Reshaping a minibinder for HypC

The target is the hydrogenase isoenzymes formation protein HypC, from Eubacteriales.

Target sequence: MCLAVPAKIKSIDGNMAYADMFGIEKIVDIELIQNPHRDDYILVHAGFAIEKINMEYYDYLQQIFEQETYEEADTDEK

Starting binder sequence: QPLERAEREFLENIEQNGDSLVELVRLIKEYAKSLAELQDKMNRLAKAFRRMGFSDEDAGRLVFELLRRAGIRAEISDDNVVTVIPQ

Here is the predicted structure of the unmutated complex.
């Protein structure tokens, strides 16, 4: 299934933005986003911001990704 | 220069991940609210590719090929302008 990662824009520099992805800052291309602003919530894939999303959907996605990460780490013993 | 390093890493990921770009286009279509929005995002994607160093011709052809692989009907002009067709 498609993996679109939720992120929050922290700062914008031209066509690129620093975005917070699960507490880690990543640089993403925001060319696809019309009128991007600091604090916008976005979906990211392949280094591109795809679409703006609202805070409720962002929170929902963060819970899902956090659950999957926990389950994966719990079952992947080394 | 953190931004320059990040741009280089971004380009490397695109070159290595052709399937990721097809999935990117599928996701764009999934979240687009209209044909006009999808068209605008494809125009912007081509612009991003040109900024990364693709020629006008190569950027248009790449967007067209990504749409084709994503199962999205489109046309490409002699001037390499890609038009998304109603599905």
């Amino acid at each position: 299934m498609c993996l679109a990662v939720p992120a929050k824009i922290k700062s914008i520099d031209g066509n690129m933005a620093y975005a917070d992805m699960f507490g880690i800052e990543k640089i993403v291309d925001i060319e696809l986003i019309q009128n991007p602003h600091r604090d916008d919530y976005i979906l990211v894939h392949a280094g591109f911001a795809i679409e703006k999303i609202n805070m409720e959907y962002y929170d929902y996605l963060q819970q899902i990704f956090e659950q999957e990460t926990y389950e994966e780490a719990d079952t992947d013993e080394k | 220069q953190p931004l320059e390093r990040a741009e280089r890493e971004f380009l490397e990921n695109i070159e290595q991940n052709g399937d990721s770009l097809v999935e990117l286009v599928r996701l764009i279509k999934e979240y687009a609210k209209s044909l006009a929005e999808l068209q605008d995002k494809m125009n912007r994607l081509a612009k991003a590719f040109r900024r990364m160093g693709f020629s006008d011709e190569d950027a248009g052809r790449l967007v067209f090929e990504l749409l084709r692989r994503a199962g999205i009907r489109a046309e490409i002009s002699d001037d390499n302008v890609v038009t998304v067709i109603p599905q």

Structures and outcomes alike come from computation, not from experiment.

What does isoleucine in place of Leu3 do in the binder's first helix?

Prediction: The design ranks better and becomes the parent, the best design so far and the base for further substitutions. Leu3 rests against the target's Asp13, Tyr18 and Ile27, and isoleucine keeps these contacts while adding Met16. The side chains are equal in size, so isoleucine's branching probably fits this patch of target strands more closely.

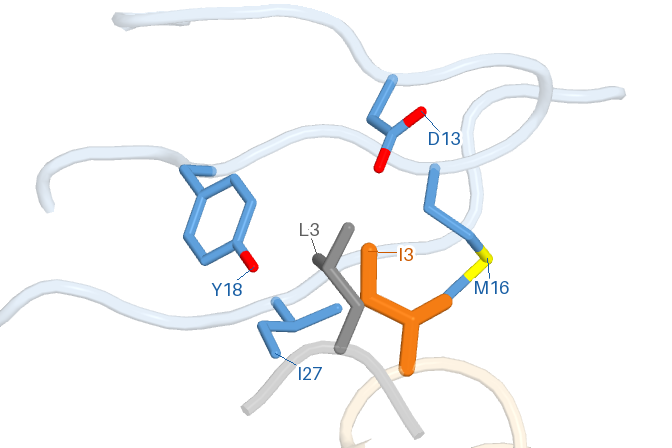
Isoleucine (orange) in place of Leu3 (gray), with target residues Asp13, Met16, Tyr18 and Ile27 in blue. In every panel, a dashed line is a polar contact in that particular model; a bond that most other predictions lack is treated as absent in the text.

What about histidine in place of the new Ile3?

Prediction: This variant is expected to be a weaker binder, so isoleucine stays. Histidine gives up the target's Asp13, Met16, Tyr18 and Ile27 and finds no lasting partner. A flat, polar ring seems poorly suited to a patch that accepts branched hydrocarbon side chains.

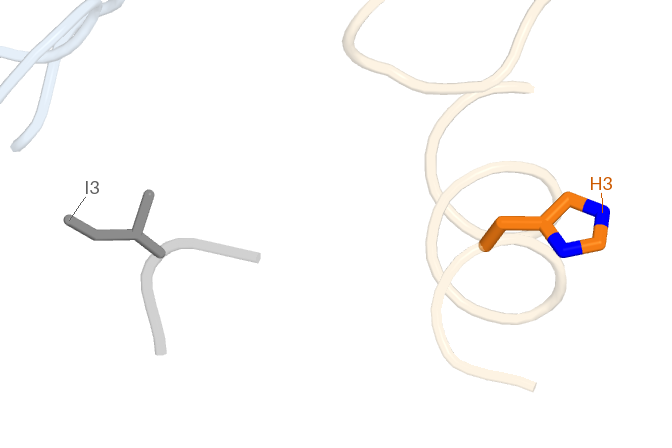
Histidine in place of Ile3, with the parent laid onto the new pose.

How does the binder fare with arginine in place of Tyr31, in its second helix?

Prediction: It ranks far worse, and tyrosine is kept. Tyr31 lies against the target's Leu43 and Glu51, whereas arginine forms a salt bridge to Glu51 but leaves Leu43. Binder Leu24 and Leu27 lose the target's Ile50, although binder Ile28 gains it, and binder Glu23 loses the target's His45. The new charge pair apparently cannot repay the disturbed packing.

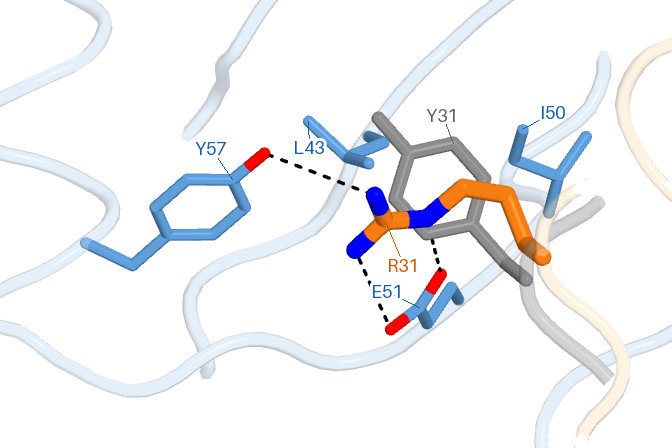
Arginine in place of Tyr31, with target residues Leu43, Ile50, Glu51 and Tyr57.

What happens with phenylalanine in place of Glu7, in the binder's first helix?

Prediction: The substitution is predicted to destabilize the complex and is dropped. Glu7 touches the target's Met16, while phenylalanine makes no consistent contact, and binder Ile3 loses the target's Ile27. The bulky ring may unsettle this end of the helix without finding a surface of its own.

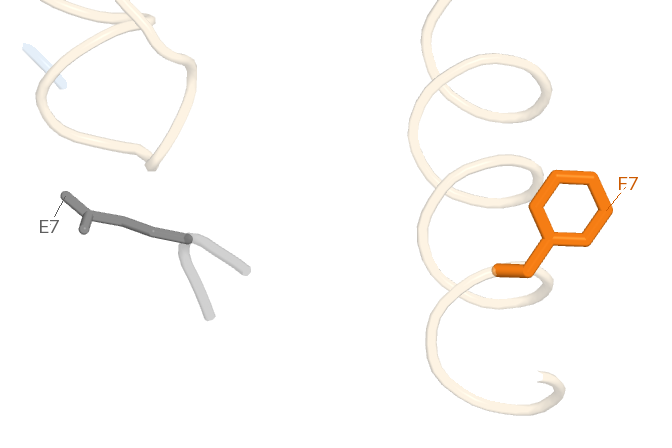
Phenylalanine in place of Glu7, with the parent laid onto the new pose.

What if the binder has glutamine in place of Phe10 in its first helix, and methionine in place of Glu23 in its second?

Prediction: The pair is predicted to stabilize the complex, and both join Ile3 in the new parent. Phe10 contacts the target's Gly47 and Phe48; glutamine keeps Phe48 and hydrogen bonds to Asp29. Methionine retains Glu23's contact with the target's His45 and reaches the target's Leu3, while binder Ile28 gains the target's Ile50. The hydrogen bond, the added nonpolar contact or both could help, but this trial cannot separate them.

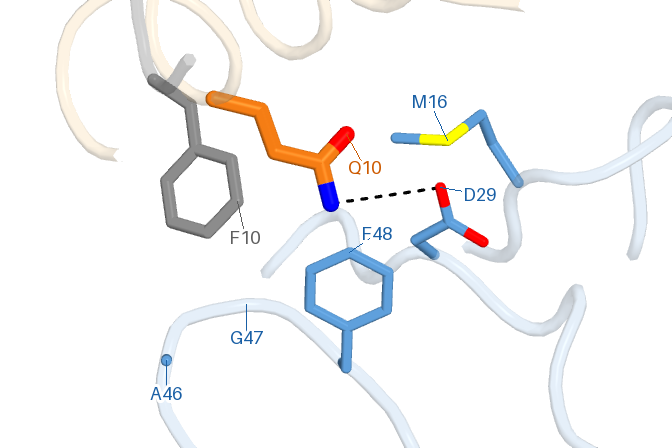
Glutamine in place of Phe10, with target residues Met16, Asp29, Ala46, Gly47 and Phe48.

What comes of proline in place of Ala6 and isoleucine in place of Ser20, in the binder's first and second helices?

Prediction: Predicted binding is much weaker, and neither is kept. Isoleucine settles against the target's Ala46, where serine only grazes His45 and Ala46. Proline loses alanine's contact with the target's Ile27, and binder Ile3 comes away from the target's Met16, Tyr18 and Ile27. Proline cannot donate a helical backbone hydrogen bond, making it the likelier cause, though neither substitution is tested alone.

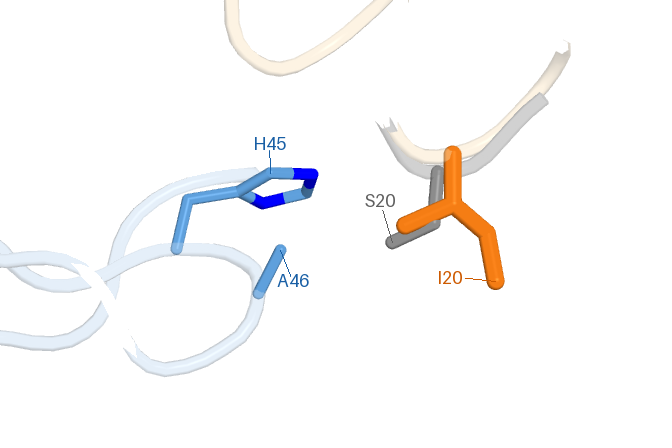
Isoleucine in place of Ser20, with target residues His45 and Ala46.

How about phenylalanine in place of Leu24 and arginine in place of Ala48, in the binder's second and third helices?

Prediction: The design ranks far worse, so the parent stands. In the parent, Leu24 nestles among the target's His45, Phe48 and Ile50, and Ala48 meets the target's Glu31. The variant cannot be placed reliably, so there are no new contacts to interpret. Both replacements are larger, and either might crowd the interface.

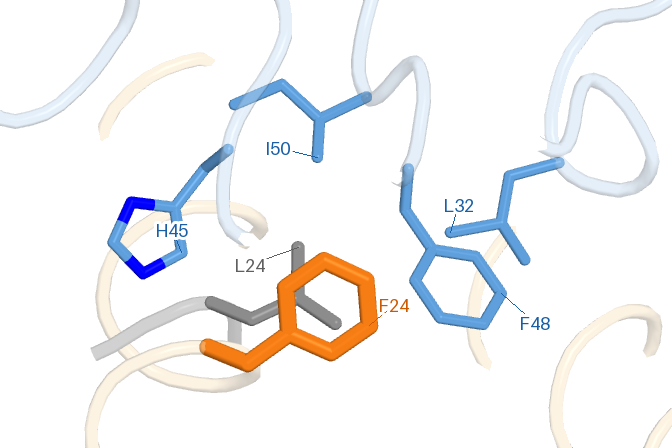
Phenylalanine in place of Leu24, with target residues Leu32, His45, Phe48 and Ile50.

What is the effect of arginine in place of Glu7 with leucine in place of Gln10, both in the binder's first helix?

Prediction: The design ranks about the same, and the parent is retained. Arginine trades the target's Met16 for a hydrogen bond to Asn15. Leucine loses the hydrogen bond to the target's Asp29 but touches Asp29, Gly47 and Phe48, and binder Ile14 also reaches Phe48. These exchanges may cancel, or each may matter little.

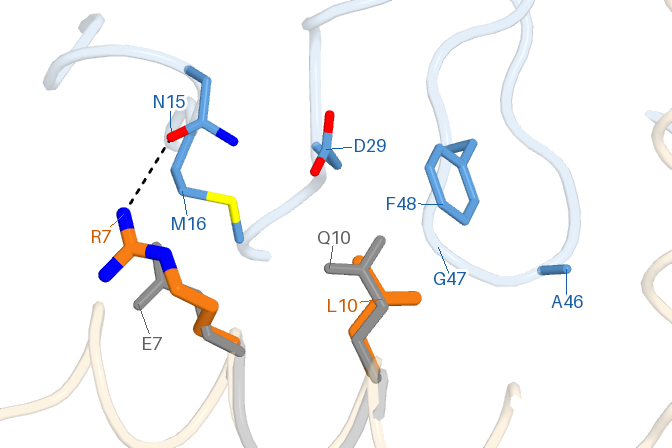
Leucine in place of Gln10 and arginine in place of Glu7, with target residues Asn15, Met16, Asp29, Ala46, Gly47 and Phe48.

What does glutamine in place of Arg44 do in the binder's third helix?

Prediction: A weaker binder is expected, and arginine stays. Arg44 hydrogen bonds to the backbone of the target's Glu31 and lies along Glu31, Leu32 and Gln34. Glutamine loses that bond and the Gln34 contact, while binder Leu45 loses the target's Leu32. It is probably too short to span this loop as arginine does.

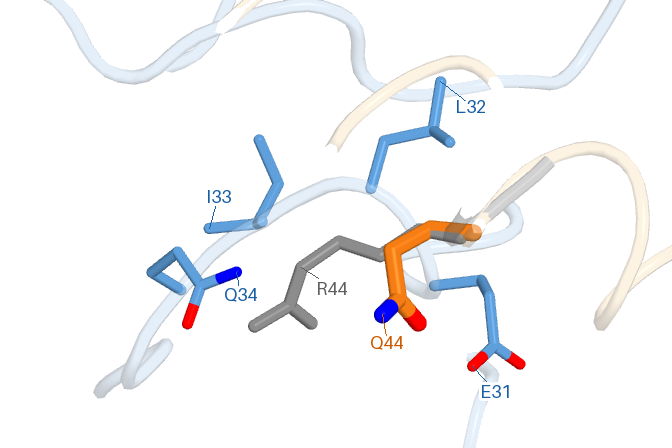
Glutamine in place of Arg44, with target residues Glu31, Leu32, Ile33 and Gln34.

And arginine in place of Lys47, one turn along the same helix?

Prediction: Predicted binding is essentially unchanged, so the parent keeps lysine. Either side chain sits against the target's Glu31 and forms a salt bridge with it, suggesting that both ways of presenting a positive charge serve here.

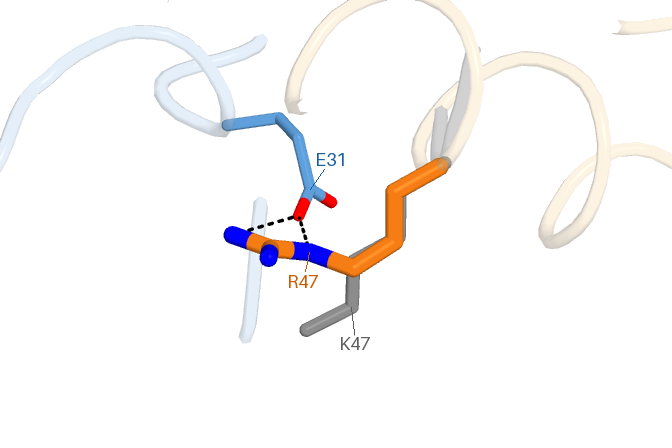
Arginine in place of Lys47, with target residue Glu31.

How does methionine in place of Leu27 play out in the binder's second helix?

Prediction: It ranks worse and is set aside. Methionine preserves leucine's contacts with the target's Leu3, His45 and Ile50 and adds Ala4, but binder Tyr31 loses its hydrogen bond to the target's Tyr57. The longer, more flexible chain may shift its neighbours, so touching more of the target need not mean a better fit.

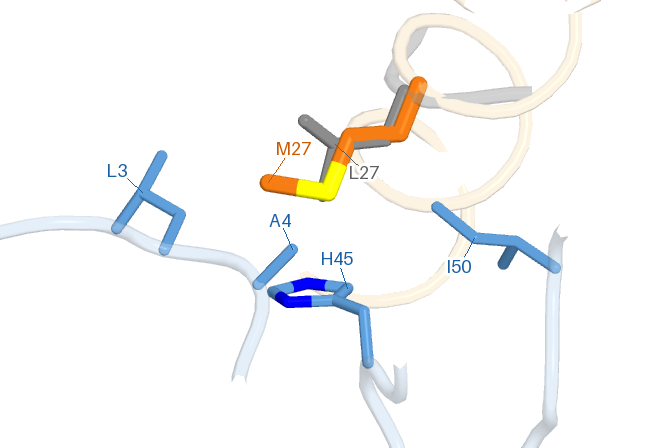
Methionine in place of Leu27, with target residues Leu3, Ala4, His45 and Ile50.

What follows from threonine in place of Arg51, in the binder's third helix?

Prediction: The substitution is predicted to destabilize the complex greatly, and arginine remains. Arg51 touches the target's Asn15 and forms a salt bridge with Glu31, where threonine offers only a hydrogen bond to Glu31. Binder Lys47 also loses its contact and salt bridge with that glutamate. A long, positive side chain at 51 seems to hold this charged cluster together.

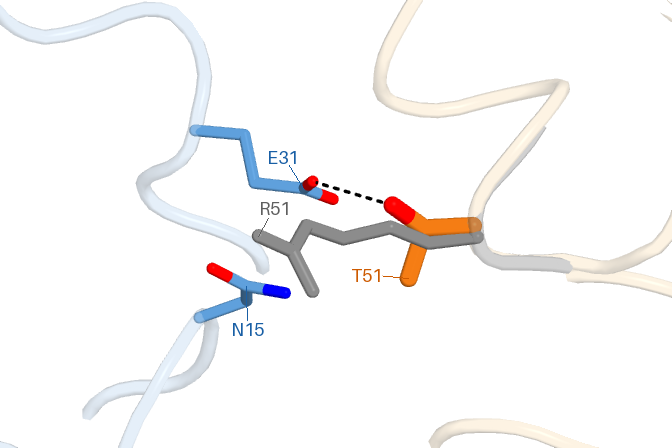
Threonine in place of Arg51, with target residues Asn15 and Glu31.

What about arginine in place of Glu37, earlier in the same helix?

Prediction: This is expected to be a much weaker binder, and it is not carried forward. Glu37 sits near the target's like-charged Glu51, so reversing the charge looks attractive, yet the variant has no dependable placement on the target. The contacts do not explain the result.

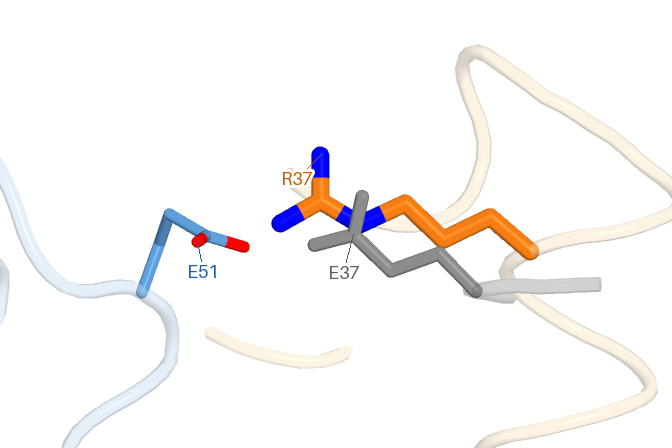
Arginine in place of Glu37, with the variant laid onto the parent's pose and target residue Glu51 shown.

How does lysine in place of Glu7 fare, back in the binder's first helix?

Prediction: It ranks about level with the parent, which stays. Lysine touches the target's Met16 just as glutamate does, and binder Tyr31 picks up the target's Ile50. The sign of the charge at position 7 appears to matter little.

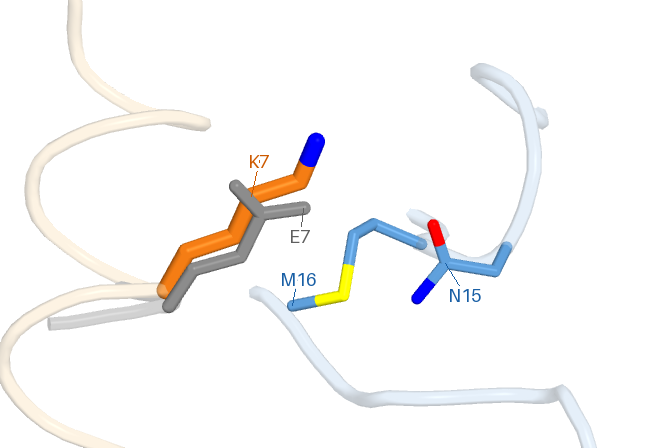
Lysine in place of Glu7, with target residues Asn15 and Met16.

What does arginine in place of the binder's Glu7 do on its own?

Prediction: There is little change in predicted binding, and glutamate is retained. Arginine again exchanges the target's Met16 for a hydrogen bond to Asn15. Since this is neutral both alone and alongside leucine at position 10, that leucine is probably about as suitable as glutamine.

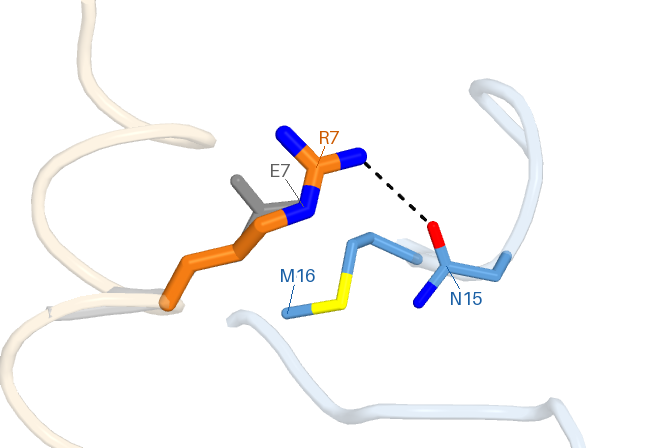
Arginine in place of Glu7, with target residues Asn15 and Met16.

What happens with glutamine in place of Leu27, in the binder's second helix?

Prediction: Predicted binding is weaker, so leucine stays. Glutamine hydrogen bonds to the target's His45 and the backbone of Cys2, but loses the target's Leu3 and Ile50. Binder Met23 also loses that Leu3, and binder Tyr31 gains the target's Ile50 while losing its hydrogen bond to Tyr57. With methionine also ranking worse here, leucine's shape seems to count along with its nonpolar character.

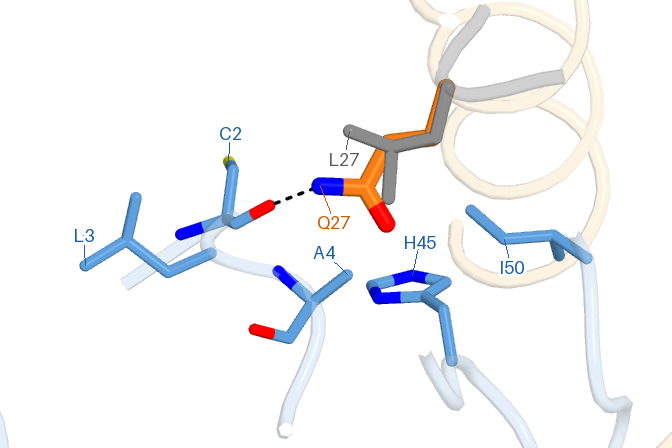
Glutamine in place of Leu27, with target residues Cys2, Leu3, Ala4, His45 and Ile50.

The best design overall carries isoleucine in place of Leu3, glutamine in place of Phe10 and methionine in place of Glu23. It ranks far better than the start, and its interface is modelled with confidence.

Final binder sequence: QPIERAEREQLENIEQNGDSLVMLVRLIKEYAKSLAELQDKMNRLAKAFRRMGFSDEDAGRLVFELLRRAGIRAEISDDNVVTVIPQ

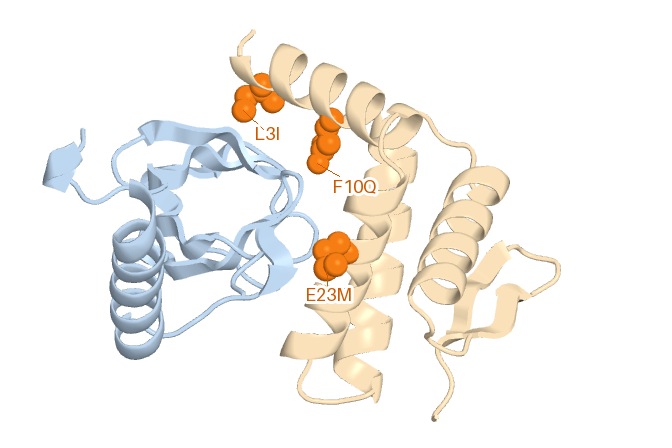
The whole final complex, with the target pale blue, the binder pale orange and the substituted side chains Ile3, Gln10 and Met23 as orange spheres.

For HypC, the predictions favor closely fitted nonpolar side chains on the binder's first two helices. Isoleucine at 3 suits the target's Met16, Tyr18 and Ile27. Leucines at 24 and 27 cover the target's His45 and Ile50, and tyrosine at 31 meets its Leu43, Glu51 and Tyr57. Glutamine at 10 and methionine at 23 are favored as a pair, though leucine also appears acceptable at 10. Position 7 accepts long side chains of either charge.

On the third helix, the predictions favor long, positive side chains facing the target's Glu31 loop: arginine at 44 and 51, and lysine or arginine at 47. Binder Lys41, never varied, adds a modelled salt bridge to the target's Glu51.

The predictions argue against shortening the binder's Arg44 or Arg51, and against histidine at 3, phenylalanine at 7, methionine or glutamine at 27, and arginine at 31 or 37. Proline at 6 with isoleucine at 20, and phenylalanine at 24 with arginine at 48, are disfavored as pairs. Across these trials, a new hydrogen bond or salt bridge tends not to pay when it costs the contacts around it.